# A nanobody against a DUF7304 domain-containing protein

The starting design was a nanobody that laid its binding loops, CDR1 to CDR3, across the strands and neighbouring loops of a DUF7304 domain-containing protein. Every structure and binding outcome here came from prediction, and none from measurement.

Target: MSFSFYSKPQRLIKKSHGGVTIGLGNYDGTDLAYLNVAGYRNDADVLLTADELTDLIDQLTIIRNAMRETR

Starting nanobody: QVQLQESGGGLVQAGGSLRLSCAASGNTSNIVSMGWYRQAPGKEREFVAGIHLSGSIDYADSVKGRFTISRDNAKNTVYLQMNSLKPEDTAVYYCAVRNPPASPDGYSIYYWGQGTQVTVSS

The two are predicted to dock like this:
Amino acid sequence: MSFSFYSKPQRLIKKSHGGVTIGLGNYDGTDLAYLNVAGYRNDADVLLTADELTDLIDQLTIIRNAMRETR
Amino acid sequence: QVQLQESGGGLVQAGGSLRLSCAASGNTSNIVSMGWYRQAPGKEREFVAGIHLSGSIDYADSVKGRFTISRDNAKNTVYLQMNSLKPEDTAVYYCAVRNPPASPDGYSIYYWGQGTQVTVSS
């Protein structure tokens, strides 16, 4: 079995030379998140389990809060 | 599995134009990018232009301003409009398609066309 999108992934964030795209799909009956980060001439992507996605969200939240509370 | 068919290559005088097409068929629902690479004799295959599903477009510096990539999503077809051609653009042009990784620990999968010859004479 191979990963396949449930629906067409959509650009989440636009930049002049790329951006961030996220999607959702199936691998052997399990939901996986798709994350693509594109820059100038290069991109990379990964598939994330629900637990990995949760960990990422938690760390992104910490980073976002630090932006507001910098001394 | 994705099959790719390039067309539109040929012989053209310097300063001329060509339009390449690449139609993707088979299991096309996972395609995340389409693009063009080229290979001149004795040289490594090099990136020319690419279009990501997000809409992002990139060009090699050597073709920027002269080449335009576009995509017809309804036809799963990508085009390369090549204007102001130079003898240095002579190469076999390959269409490439990238799918996401097949598995959580896998790598992205590339599919390649057979290539179409572009020859630019002085």
């Amino acid at each position: 079995m191979s990963f396949s999108f449930y629906s067409k992934p959509q650009r989440l964030i636009k930049k002049s030379h790329g951006g961030v795209t996220i999607g959702l799909g199936n691998y052997d009956g399990t939901d996986l998140a798709y994350l693509n980060v594109a820059g100038y001439r290069n991109d990379a992507d990964v598939l994330l389990t629900a637990d990995e996605l949760t960990d990422l969200i938690d760390q992104l939240t910490i980073i976002r809060n630090a932006m507001r509370e910098t001394r | 599995q994705v099959q790719l068919q390039e067309s539109g290559g040929g012989l053209v005088q310097a300063g001329g134009s060509l339009r390449l097409s690449c139609a993707a068929s088979g299991n096309t629902s996972n395609i995340v990018s389409m693009g063009w690479y080229r290979q001149a004799p004795g040289k490594e295959r090099e990136f020319v232009a690419g279009i990501h599903l997000s809409g992002s477009i990139d060009y090699a510096d050597s073709v920027k301003g002269r080449f335009t990539i576009s995509r017809d999503n309804a036809k799963n077809t990508v085009y390369l409009q090549m204007n102001s051609l130079k003898p240095e653009d002579t190469a076999v042009y390959y269409c490439a398609v990238r799918n996401p990784p097949a598995s959580p620990d896998g790598y992205s999968i590339y599919y390649w066309g057979q290539g179409t010859q572009v020859t630019v004479s002085s």

Residues are numbered sequentially along each chain, without an antibody numbering scheme. CDR1 lay along the target's F3 to F5, while CDR2 ran from target K8, P9 and R11 across to R41. CDR3 covered a hydrophobic surface including target Y27, L32, Y34 and L47, and reached the acidic pair D43 and D45. Each trial made one or more swaps in the best nanobody so far, the incumbent.

## CDR3 and the target's strands

Trial 1 swapped R to N at position 98, where the CDR3 arginine formed salt bridges with target D43 and D45. Relative to the incumbent, the variant was predicted to bind worse. It had no reliable pose, and a short, neutral amide presumably could not replace the charge pairing.

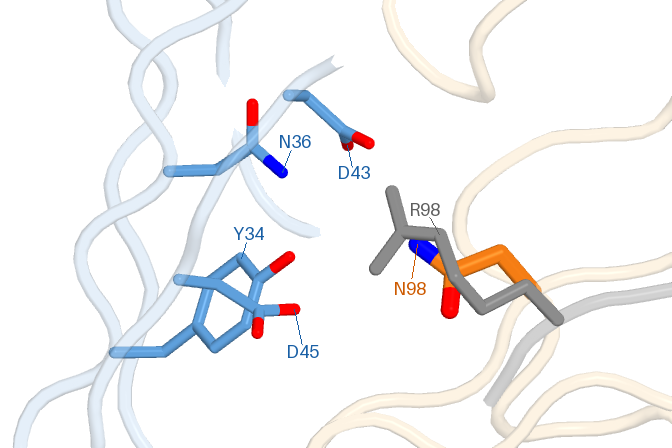
R to N at position 98 near target D43 and D45, with the old side chain gray, the new one orange and target residues blue. Dashes in these pictures mark polar contacts in a single prediction; the text goes by what most predictions agree on, which may be fewer bonds.

Trial 2 swapped P to I at position 100, a CDR3 proline nestled against target F3, F5 and Y34. Predicted binding after the swap was weaker. The model could not place the variant confidently, hinting that hydrophobicity alone was not enough here.

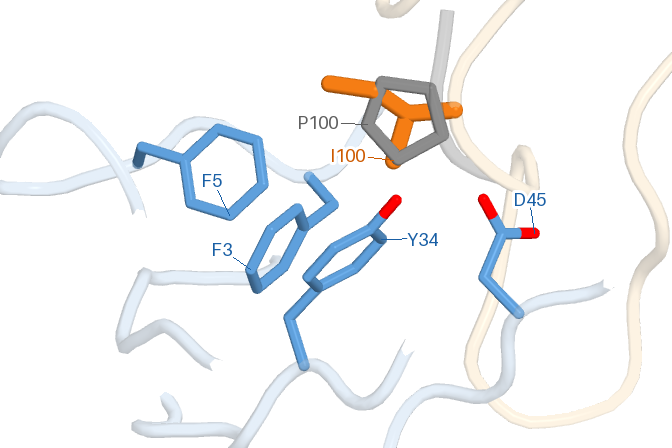
P to I at position 100, with target F3, F5 and Y34.

Trial 3 combined H to Y at position 52, S to N at position 108 and I to P at position 109. In CDR2, H52 touched target T21; in CDR3, S108 hydrogen-bonded to target D45 and I109 made no lasting contact. When these swaps were introduced, predicted binding improved, and the variant became the incumbent. Y52 lay against target D43, N108 kept the hydrogen bond and P109 stayed clear, while the binder's L53 traded target K8 for T21. Tyrosine's reach or proline's stiffness may have helped, but no swap could be credited alone.

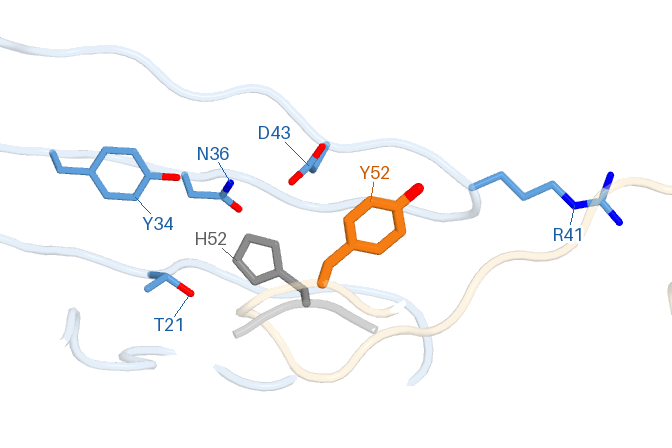
H to Y at position 52, with target T21 and D43.

## Around the target's N-terminal loop

Trial 4 swapped V to I at position 32, a CDR1 residue resting on target F5. According to the structural model, this left binding essentially unaffected, so valine stayed. I32 also reached target Y34, but the extra methylene apparently added little.

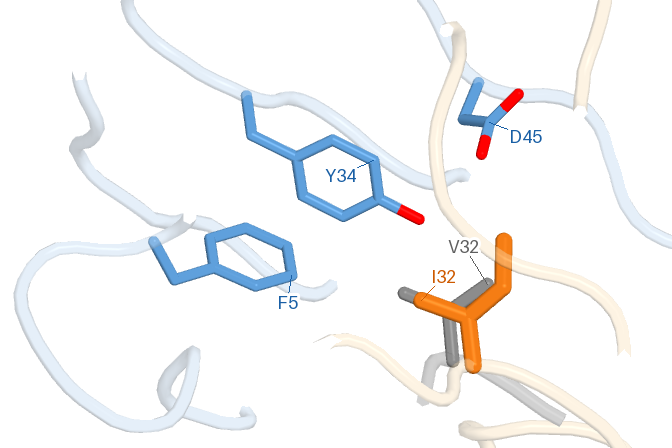
V to I at position 32, with target F5 and Y34.

Trial 5 swapped P to M at position 100, again within the cluster of target F3, F5 and Y34. In comparison to the incumbent, the variant showed a predicted loss of affinity. Methionine touched the same rings and CDR2 gained contacts, but the binder's N30 and V32 let go of target F5. A flexible chain may have seated the neighbouring loops less well than proline did.

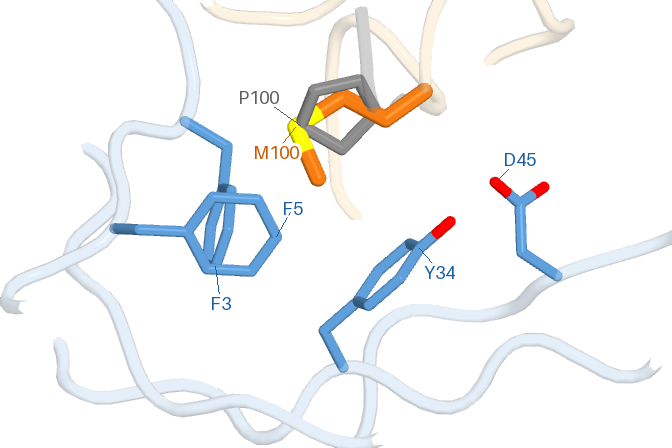
M in place of P at position 100, beside target F3, F5 and Y34.

## The acidic pair and the aromatic cluster

Trial 6 swapped R to E at position 98, the partner of target D43 and D45. This variant was predicted to bind far worse than the incumbent. E98 made no stable contact, and the binder's framework residue D61 lost its salt bridge to target R41. Charge repulsion would explain why glutamate fared even worse than asparagine had.

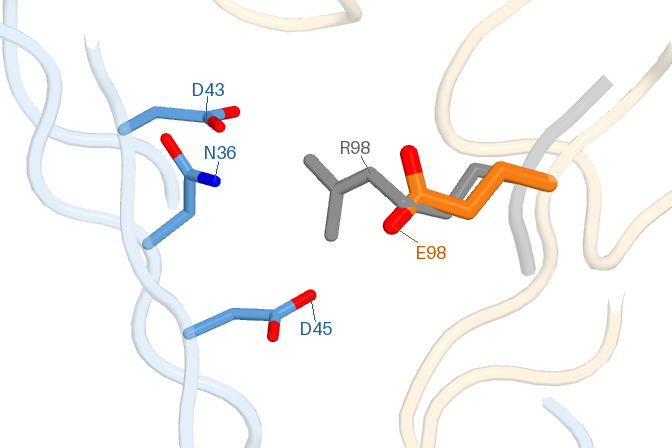
R to E at position 98, with target D43 and D45.

Trial 7 combined S to K at position 29, L to R at position 53 and A to M at position 102. S29 grazed target F5, L53 touched target P9, T21 and Y34, and A102 made a backbone-to-backbone hydrogen bond with target F3. Computed binding afterwards was much weaker. K29 reached target Y6 and S7, M102 kept its bond and added target S2, and R53 lost target Y34. Arginine may have been unwelcome near target K8 and R11, though the cause was not isolated.

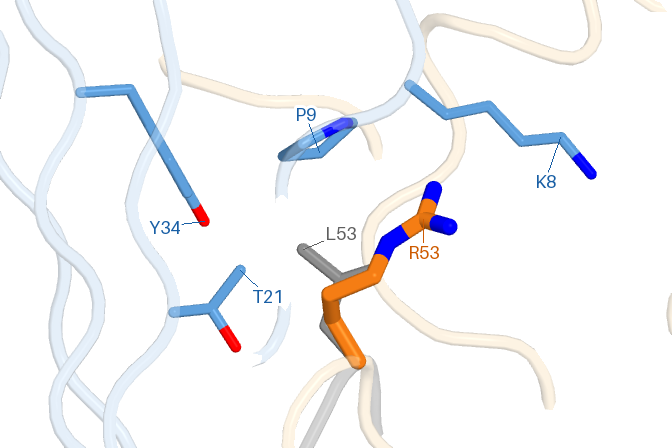
L to R at position 53, with target K8, P9, T21 and Y34.

Trial 8 swapped P to R at position 100, against target F3, F5 and Y34. With arginine introduced, modelled binding declined. R100 missed target F3, and the binder's N30 lost its hydrogen bonds to the target backbone, despite gains elsewhere. Since isoleucine and methionine had also fallen short, proline's compact, rigid ring was probably what mattered.

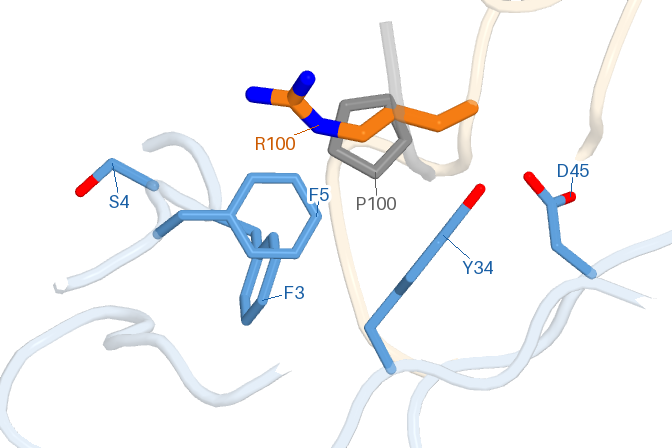
P to R at position 100, with target F3, F5 and Y34.

## Across the binding loops

Trial 9 combined V to T at position 32, Y to T at position 52 and P to G at position 104. V32 touched target F5, Y52 target D43, and P104 target Y27 and L32. According to the model, these swaps greatly decreased binding. No dependable pose emerged; lost nonpolar surface and a looser CDR3 were both plausible causes.

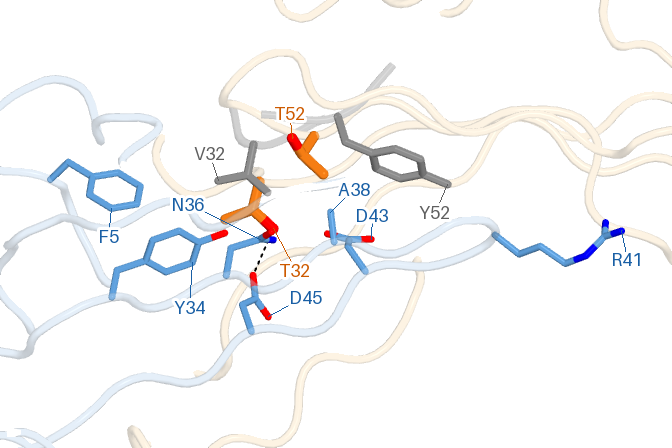
Y to T at position 52 and V to T at position 32, with target F5, Y34 and D43.

Trial 10 combined N to I at position 30, Y to W at position 59 and S to Y at position 103. N30 hydrogen-bonded to the backbone of target F3 and F5, Y59 brushed target R41, and S103 sat against target Y27. Compared with the incumbent, the variant showed a large predicted loss of affinity. Its placement was uncertain. Isoleucine's side chain cannot form hydrogen bonds, but either bulkier aromatic could also have been responsible.

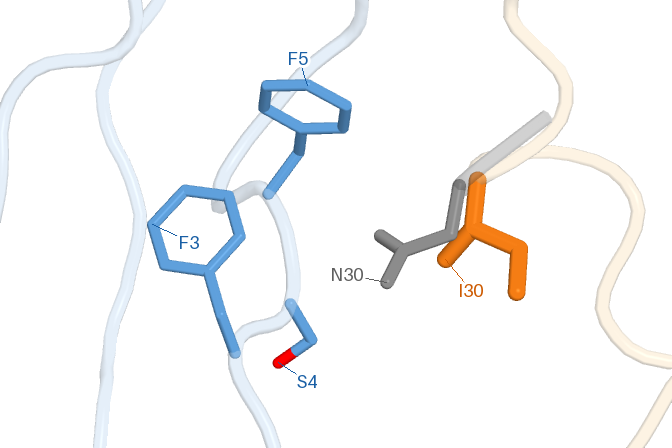
N to I at position 30, with the variant laid onto the earlier design's pose beside target F3, S4 and F5.

Trial 11 swapped S to P at position 103, the CDR3 contact with target Y27. Relative to the incumbent, this variant was expected to bind far worse. P103 kept Y27 and added target L47, but the binder's P101 lost L47 and A102 lost its bond to target F3. Proline likely forced the backbone out of a useful shape.

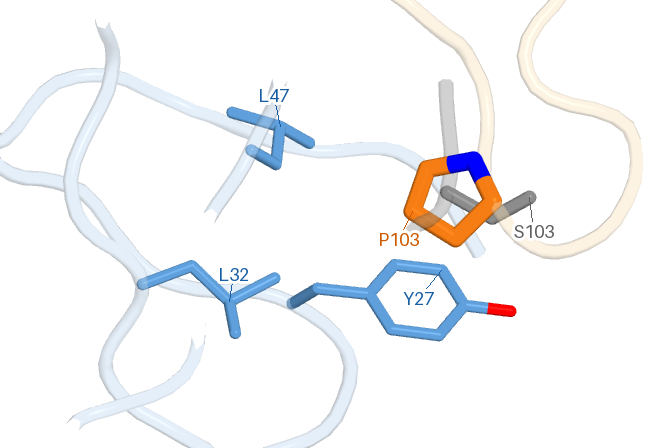
S to P at position 103, with target Y27, L32 and L47.

Trial 12 swapped S to W at position 54, a CDR2 residue whose backbone hydrogen-bonded to target R11. Predicted binding after this swap was stronger, and the variant became the incumbent. Tryptophan spread over target P9, R11, T21 and N36, probably covering surface that serine had left open. The binder's Y52 gained a hydrogen bond to target D43, although R98 lost its bridge to target D45.

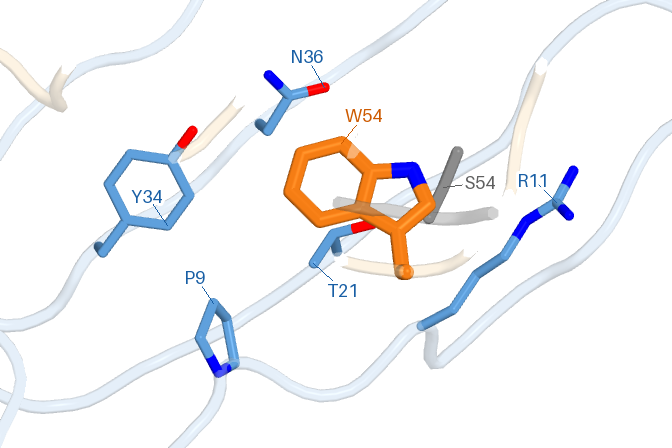
S to W at position 54, with the old binder laid onto the new pose beside target P9, R11, T21 and N36.

Trial 13 combined N to K at position 30, Y to N at position 52 and P to R at position 104. N30 held the target's F3 and F5 backbone, Y52 bonded to target D43, and P104 lay on target Y27 and L32. When these entered the incumbent, computed binding declined sharply. No convincing pose remained, and with separate anchors changed together, the blame could not be divided.

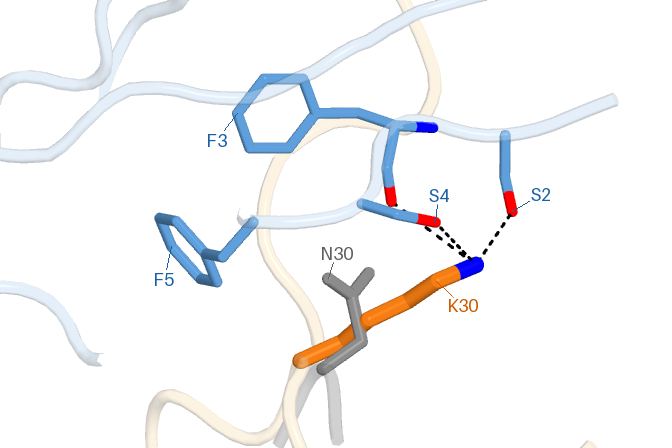
N to K at position 30, with target F3, S4 and F5.

Trial 14 swapped P to E at position 101, where CDR3 pressed on target D45 and L47. In the model, this decreased binding substantially. The pose shifted, leaving E101 scarcely in contact with L47. The binder's R98 regained target D45, but A102 lost its bond to target F3, and S103 and P104 slipped off target Y27. An acid beside D45, plus the loss of proline's rigidity, probably displaced the loop.

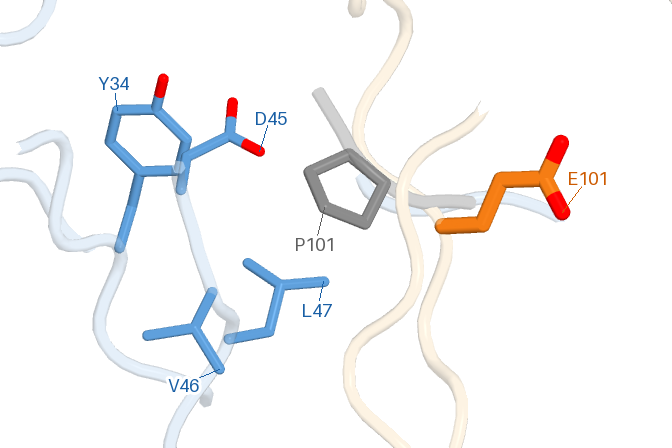
P to E at position 101, with target D45 and L47.

## CDR2 and the patch around target P9

Trial 15 swapped L to T at position 53, which rested on target K8 and P9. In comparison to the incumbent, the variant showed a predicted gain in affinity and took its place. Threonine touched the same residues, so its contacts did not explain the gain; a smaller side chain may have fitted better beside the binder's W54.

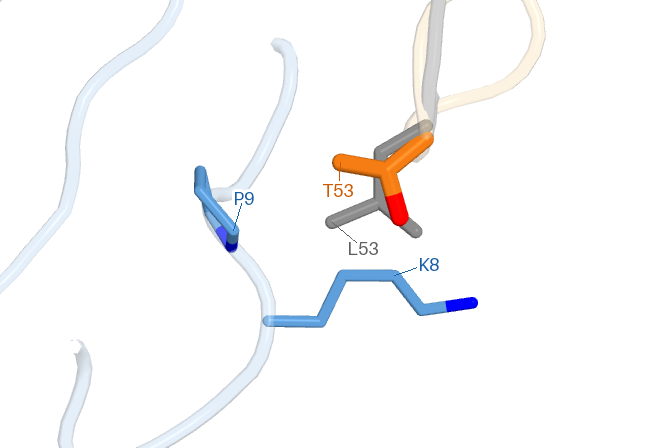
L to T at position 53, with target K8 and P9.

Trial 16 swapped S to L at position 56, which hydrogen-bonded to target R11. This variant was predicted to bind about as well as the incumbent, and serine was kept. Leucine lay against target R11 and G18, its nonpolar contact apparently offsetting the lost bond.

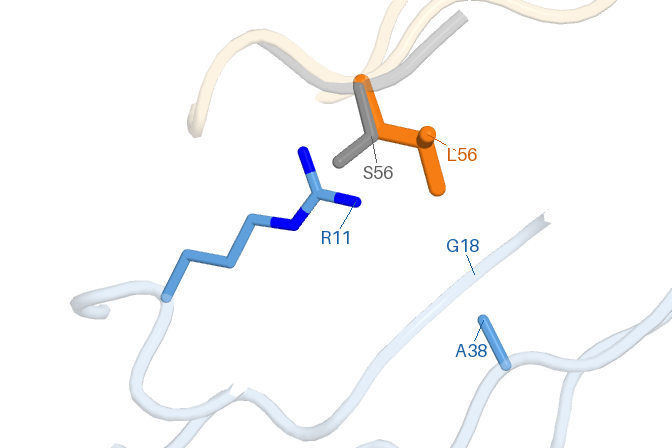
S to L at position 56, with target R11 and G18.

Trial 17 swapped W to L at position 54. Tryptophan by then covered target P9, R11, T21, Y34 and N36, and hydrogen-bonded to T21. Predicted binding after the swap was far weaker. Leucine retained only P9 and R11, and the binder's T53 lost target K8. Like serine, leucine seemed too small to span this patch.

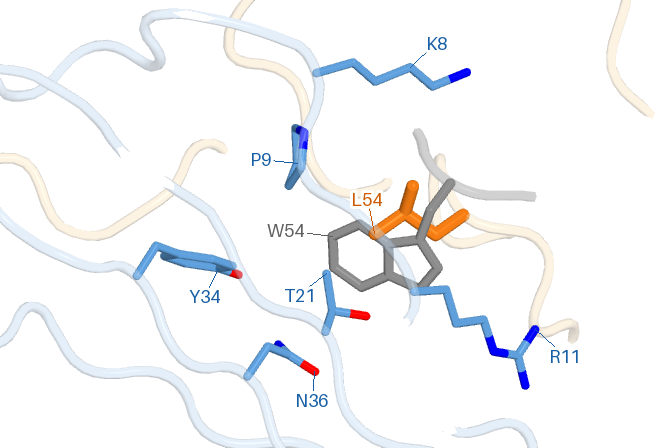
W to L at position 54, with target P9, R11, T21, Y34 and N36.

## What the target wants

The best design came from trial 15 and carried Y52, T53, W54, N108 and P109. It was predicted to bind far better than the start, with a confidently modelled interface.

Final nanobody: QVQLQESGGGLVQAGGSLRLSCAASGNTSNIVSMGWYRQAPGKEREFVAGIYTWGSIDYADSVKGRFTISRDNAKNTVYLQMNSLKPEDTAVYYCAVRNPPASPDGYNPYYWGQGTQVTVSS

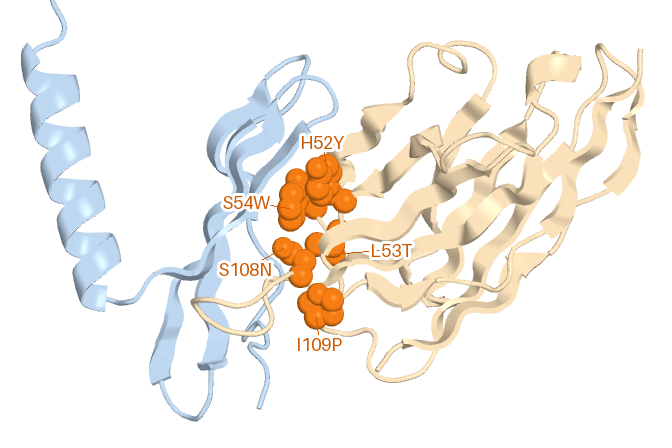
The final complex, with the target pale blue, the binder pale orange and side chains that differ from the start as orange spheres.

The predictions favored a broad aromatic at binder position 54 over target P9, R11, T21 and N36, with threonine preferred to leucine at 53. They favored arginine at 98 facing target D43, proline at 100 in the aromatic cluster, and proline at 101 against target L47. Binder positions 32 and 56 each tolerated a modest hydrophobic swap.

The favored interface also kept N30 and the A102 backbone bonded to the target's N-terminal loop, Y52 and N108 bonded to the acidic pair, and P104 on target Y27 and L32, although these binder positions were only changed in groups. The predictions argued against acids near target D43 and D45, proline at binder position 103, and new contacts bought at the cost of the hydrogen bonds to the target's F3 and F5 backbone.